Student: A tryptophan sits on a helix of our target, a DUF218 domain-containing protein from Rhodobacterales, with hydrophobic neighbours beside it and arginines further along. What suits such a surface?

The target sequence is: MTDAFILGAAVWPGEQPSPALERRVLHGAALYHAGEVSRLVCCGGVGKHGPSEAEVMARLLRAQGVPEAALVLEDRSTTTRENIAFGLAQSDAQEAIVLITDGYHAPRACATARALGVAALASCPHHKPRPRAYLREGGAWLKFLWWRGFGR

The starting minibinder is: SEFDKLSEEEKLKKMSEYFDEVFPKKFEENSKKAEEIVKRNPGFSGFETAFLHLIYAVEAFFQAVNDVAEKLIGDPPYEYNYDKNENLD

Computed backbone of the complex, before any changes:
């Protein structure tokens, strides 16, 4: 049994997935239908616009024909650390997990999983990031280093 | 938009002017967050305090860049909810 964690991205006005959220979800659906993963853990709480990122993911996954039994919703997290930690609390997986996120974020997502004591492999949809994504990731790496250095 | 009609030089000037308008406010707001954390942690070394202020200065810089992108240039909203990554405590 292989769990894939779909890491959160923004929900836009009108309960619409951002392009990042949509491409991560569609990638997860493809892995599920290919038999590469058995469950999809939808990670992400309510951001600037509701509903939760996890709920919007679930709607898309159901539309993609993923059965409800294969869906796990973690809808309280607000950070990458919480996406993974809260997702793990709802998963009985004792093996490596698959992290579904964009390529620019995957190194930090995997580093976060290792810091939480779980083996993880990234699986990323193809995407060319906008410059803002790299700037944000750089800032997020500083916060990651703060957490690792000072436990905060 | 009127921004799209500008020459490249005019676009750069407008972006710089808008950034200069918004960044000081973002910096002040984020610096206050760092100061609150330092107050709660009187044992912080000079390095820890400086690193924390660097983190919040970078956050302020991103917020200003993001305002330029969304509010001046007309880019869509940022695809991740960055405001939820502020809790370092």
């Amino acid at each position: 049994m292989t769990d894939a964690f779909i890491l959160g991205a923004a929900v836009w006005p009108g309960e619409q997935p951002s392009p990042a959220l949509e491409r991560r979800v569609l990638h997860g659906a493809a892995l599920y239908h290919a038999g590469e993963v058995s469950r999809l853990v939808c990670c992400g709480g309510v951001g600037k616009h509701g509903p939760s990122e996890a709920e919007v993911m679930a709607r898309l996954l159901r539309a993609q024909g993923v059965p409800e039994a294969a869906l796990v919703l973690e809808d309280r997290s607000t950070t990458t650390r919480e996406n993974i930690a809260f997702g793990l609390a709802q998963s009985d997986a004792q093996e490596a997990i698959v992290l579904i996120t964009d390529g620019y974020h995957a190194p930090r997502a995997c580093a976060t999983a290792r810091a939480l004591g779980v083996a993880a492999l990234a699986s990323c949809p193809h995407h060319k990031p906008r410059p803002r994504a790299y700037l944000r990731e750089g800032g997020a790496w500083l916060k990651f280093l703060w957490w690792r250095g000072f436990g905060r | 938009s009127e921004f799209d009609k500008l020459s490249e030089e005019e676009k750069l000037k407008k972006m710089s002017e808008y950034f200069d308008e918004v960044f000081p406010k973002k910096f002040e707001e984020n610096s206050k967050k760092a100061e609150e954390i330092v107050k709660r942690n009187p044992g912080f070394s000079g390095f820890e305090t400086a690193f924390l202020h660097l983190i919040y200065a970078v956050e302020a810089f991103f917020q200003a860049v993001n305002d330029v992108a969304e509010k001046l240039i007309g880019d869509p909203p940022y695809e991740y909810n960055y405001d939820k990554n502020e809790n370092l405590d």

Tutor: That tryptophan is target W146, and the binder's second helix lies against it. All structures and outcomes here come from computer prediction, not measurement.

Student: The first round is Y80R, replacing a binder loop tyrosine that only grazes target A10. What happens?

Tutor: Predicted affinity falls sharply, and the start remains the current lead. The variant cannot be placed reliably on the target, so contacts offer no explanation. Added positive charge may suit this arginine-rich site poorly.

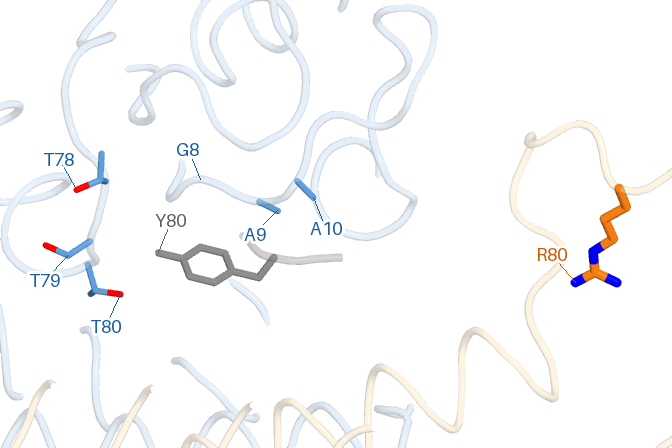
Y80R laid onto the earlier pose near target A10 and T79, with the old side chain gray, the new orange and target residues blue. These views use one predicted model apiece and draw its polar contacts as dashes; the description keeps to bonds found in a majority of the models.

Student: What about E48Q with F62N? On the second helix, binder E48 touches target F150, and binder F62 rests against target R132, L135 and R136.

Tutor: The pair is expected to help greatly and is carried forward. Q48 touches target W146 as well as F150, while N62 stays against target L135 and hydrogen-bonds to its backbone. Removing a charge beside aromatic rings and adding a hydrogen bond could both matter, but their effects cannot be separated.

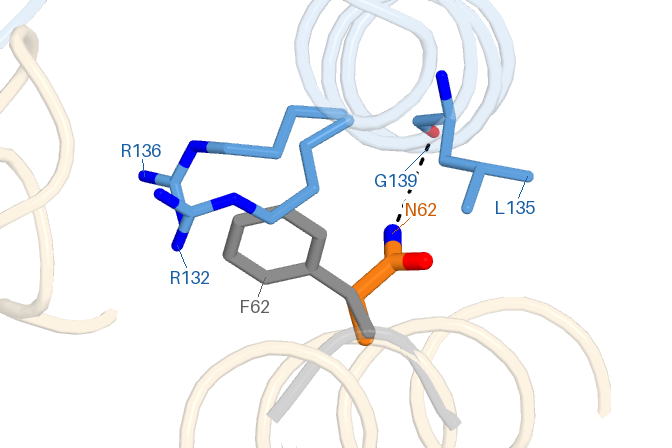
F62N beside target R132, L135 and R136.

Student: Binder loop residue L88 leans on target W146 and hydrogen-bonds to it through its own backbone. How does L88H fare?

Tutor: It is predicted to destabilize the complex severely. Histidine loses both contacts and merely brushes target R152, and binder E70 loses its salt bridge to target R132. A hydrophobic side chain probably holds this tail against the tryptophan.

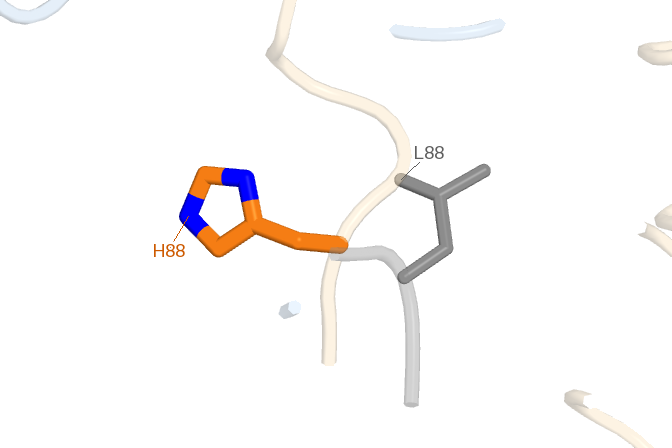
L88H, with the old binder laid onto the new pose and no target residue near enough to draw.

Student: And Y78Q, where the binder's loop tyrosine lies against target R132, A133 and R136?

Tutor: Predicted affinity rises, making this the current lead. The backbone of Q78 hydrogen-bonds to target W12, while binder Y80 gains a hydrogen bond to target D102 and contact with R136. Shedding the ring may let the loop settle differently.

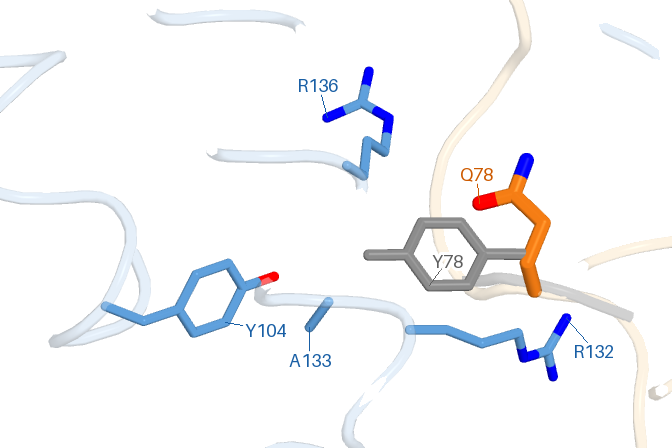
Y78Q with target Y104, R132, A133 and R136.

Student: Binder N66, on the second helix, hydrogen-bonds to target R132. What does N66D do?

Tutor: This replacement is predicted to stabilize the complex, and it is kept. Aspartate forms salt bridges with target R132 and R136, and binder E59 also gains one with R136, although binder E70 loses its own with R132. Nearly the same shape with a negative charge likely suits the paired arginines.

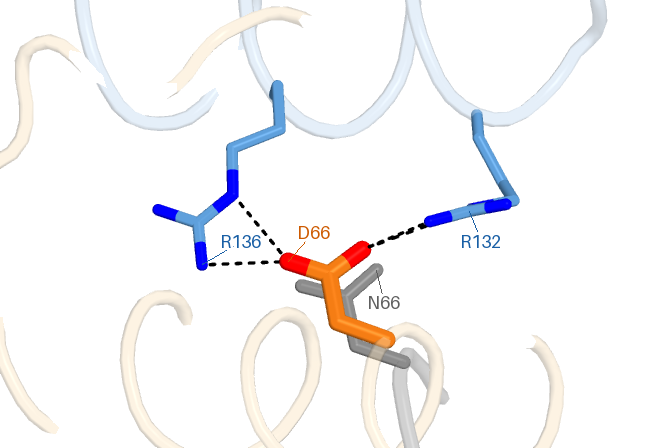
N66D with target R132 and R136.

Student: The next round combines D66S and D89K. Binder D66 bridges those arginines, and terminal D89 holds target R152 by a salt bridge and a backbone hydrogen bond.

Tutor: Together they are expected to hurt badly. S66 hardly reaches the arginines, and K89 keeps only the backbone bond. Losing charge pairs at both places is the likely cause, though neither share is isolated.

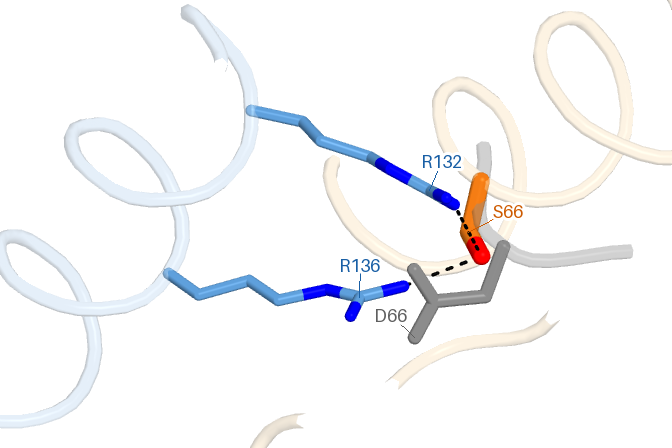
D66S with target R132 and R136.

Student: Binder I55, in the second helix, nestles against target L142, K143 and W146. What comes of I55Y?

Tutor: There is a large fall in predicted affinity. The binder shifts, tyrosine misses W146, and binder F51 leaves target L145 and F150. The ring seems too bulky for this spot.

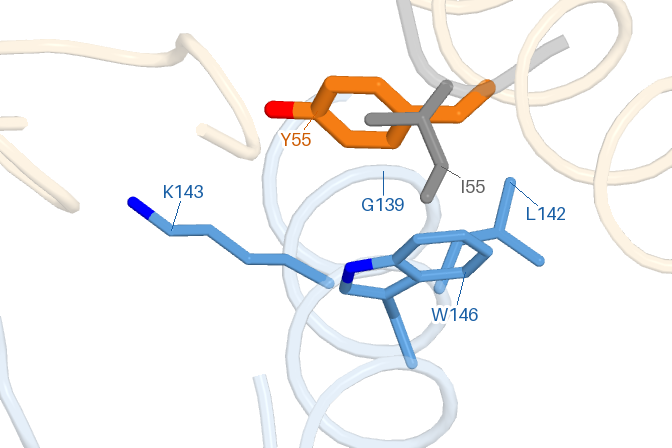
I55Y among target G139, L142, K143 and W146.

Student: In the current lead, binder Y80 only skims target A9, A10 and E53. Does Y80M matter?

Tutor: Predicted affinity is about unchanged, so tyrosine stays. Methionine touches target G8 and T79, and its backbone hydrogen-bonds to target R136, but these added contacts bring no evident benefit.

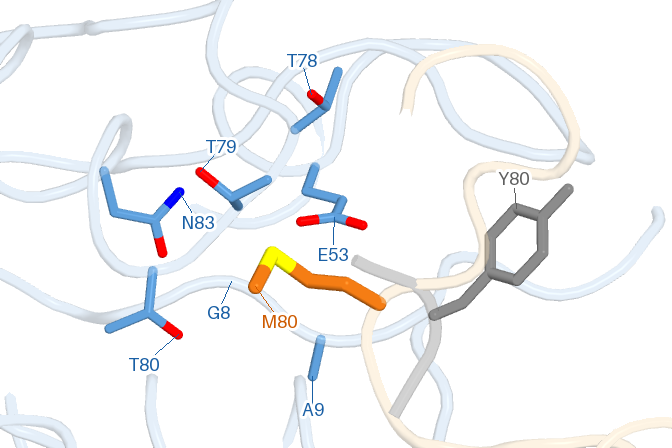
Y80M near target G8, E53 and T79.

Student: How about I55M, at the binder isoleucine facing target L142, K143 and W146?

Tutor: It is expected to hurt. Methionine reaches the same residues, yet binder F51 again loses target L145 and F150, and binder D89 loses its salt bridge to target R152. A longer side chain may disturb the neighbouring packing.

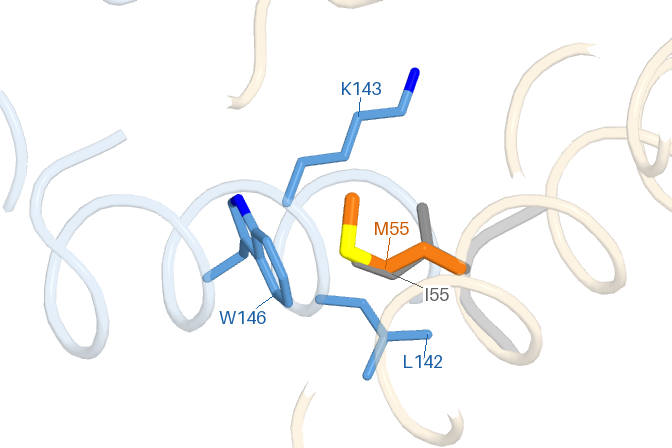
I55M beside target L142, K143 and W146.

Student: Binder N41, in a loop, hydrogen-bonds to target R152. What follows from N41L?

Tutor: Predicted affinity falls. Leucine's side chain cannot make that bond and scarcely meets R152, which also loses its contact with binder F44 and its salt bridge with binder D89. The asparagine may position the arginine for those partners.

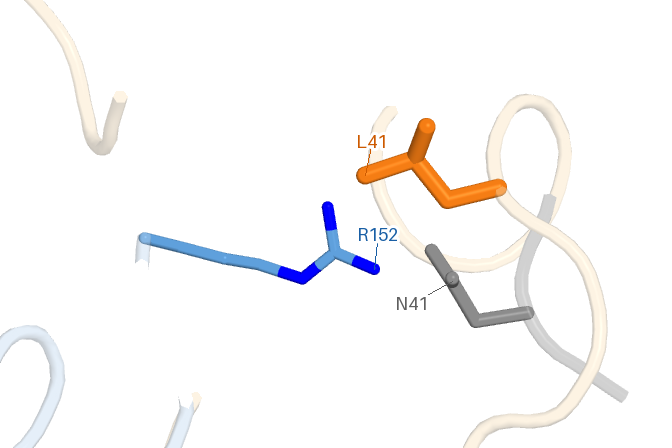
N41L with target R152.

Student: Then E79D? This binder loop glutamate forms a salt bridge with target R24, touches and hydrogen-bonds to target Y104, and sits near the like-charged target D102.

Tutor: No real change is predicted, and glutamate is retained. Aspartate preserves the R24 and Y104 interactions, suggesting that either length of acid serves.

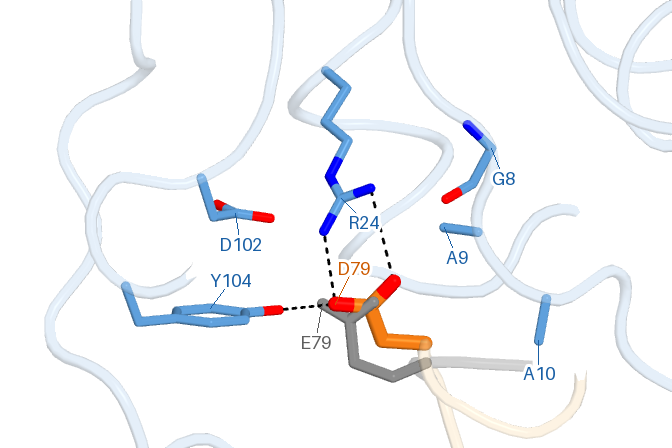
E79D near target R24, D102 and Y104.

Student: Y80F removes the hydroxyl from the binder tyrosine that grazes target A9, A10 and E53. What is the effect?

Tutor: Predicted affinity holds level, and the current lead stands. Phenylalanine finds no consistent target contact, so the hydroxyl appears dispensable.

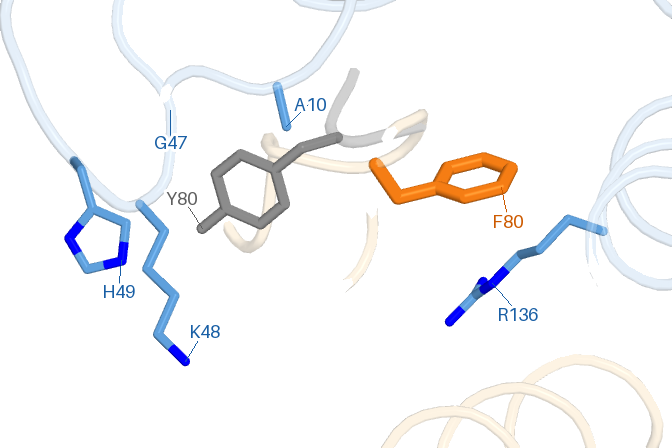
Y80F with target A10, K48 and R136.

Student: Another round pairs I55V with E86L. Binder I55 touches target L142, K143 and W146, while binder loop residue E86 lies against K143 in a salt bridge.

Tutor: The combination is expected to be neutral and is not adopted. V55 keeps L142 and K143 but loses W146, and L86 touches K143 without the charge pair. Both losses seem tolerable, though opposing effects could be cancelling.

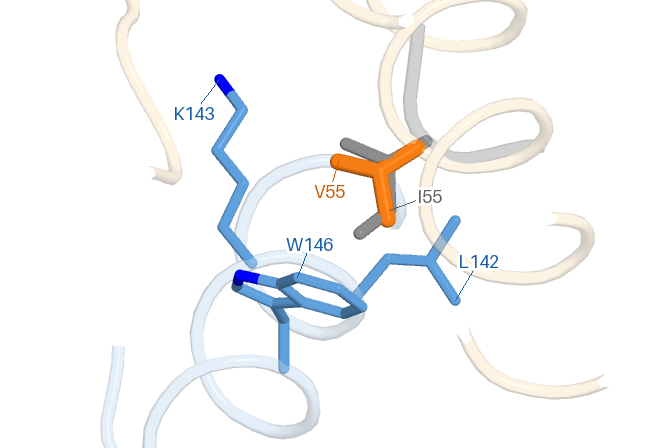
I55V beside target L142, K143 and W146.

Student: What of N41D with D75Y? Binder N41 hydrogen-bonds to target R152, and binder loop residue D75 forms salt bridges with target R130 and R132.

Tutor: They are predicted to destabilize the complex greatly. D41 gains a salt bridge to R152, but binder D89 loses its own. Y75 touches and hydrogen-bonds to R130 and retains a backbone bond to R132, without either salt bridge. Losing that acid may be costly, but the blame cannot be assigned to one replacement.

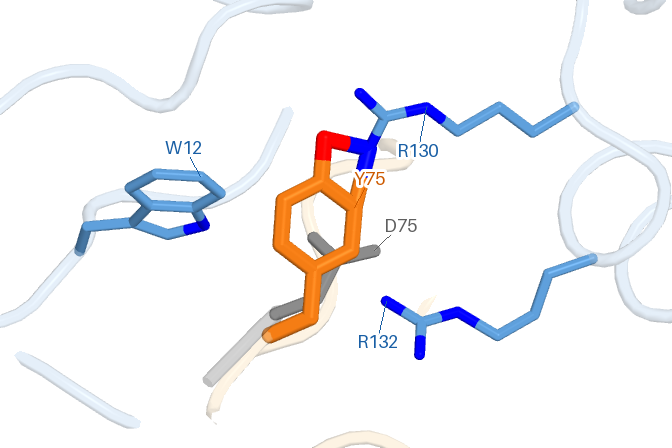
D75Y with target W12, R130 and R132.

Student: And Y80H, where the binder tyrosine lightly touches target A9, A10 and E53?

Tutor: Predicted affinity hardly moves, so Y80 remains. Histidine hydrogen-bonds to target E53 and N83 and to the backbone of target T78 and T79. Perhaps those bonds only repay the cost of stripping water from polar groups.

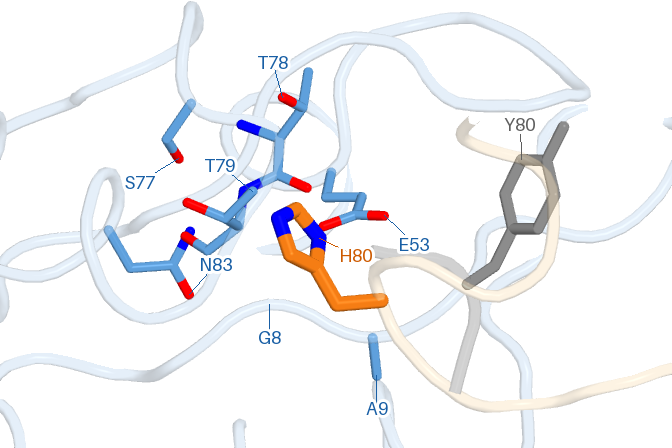
Y80H among target E53, T78, T79 and N83.

Student: Binder Q48 lies on target W146 and F150. How does Q48K compare?

Tutor: That replacement is expected to hurt. Lysine still touches both rings, but binder N41 and F44 lose target R152, and binder E59 loses target R136. The positive charge may push R152 away.

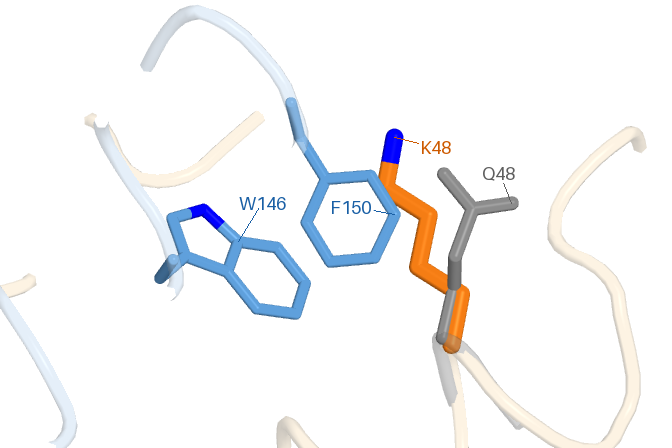
Q48K beside target W146 and F150.

Student: Which design comes out best overall?

Tutor: The one carrying E48Q, F62N, N66D and Y78Q, with a confidently modelled interface and predicted affinity far above the start's.

Its sequence is: SEFDKLSEEEKLKKMSEYFDEVFPKKFEENSKKAEEIVKRNPGFSGFQTAFLHLIYAVEAFNQAVDDVAEKLIGDPPQEYNYDKNENLD

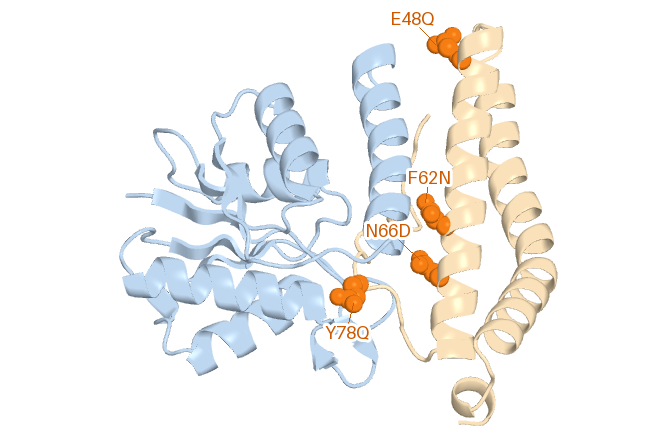
The whole final complex, target pale blue and binder pale orange, with side chains that differ from the start as orange spheres.

Student: So what does this target want from a binder?

Tutor: The predictions favor hydrophobic packing bordered by acids. Binder F51, L52, I55, V58 and L88 cover the target patch around L142, W146 and F150. Position 55 seems to need a compact, branched side chain, and position 88 favors leucine over histidine.

Binder E59, D66 and D75 pair with the target's basic stretch of R130, R132, R136 and K143, with the clearest evidence for an acid at 66. Binder N41 and D89 hold target R152, and either acid at binder position 79 meets target R24. Neutral amides are favored at binder position 78 and, as a pair, at 48 and 62.

In the binder, the predictions argue against bulkier or longer residues at 55, leucine at 41, lysine at 48 and probably removing the acids that face arginines. Position 80 accepts methionine, phenylalanine or histidine without predicted gain, but arginine there is best avoided.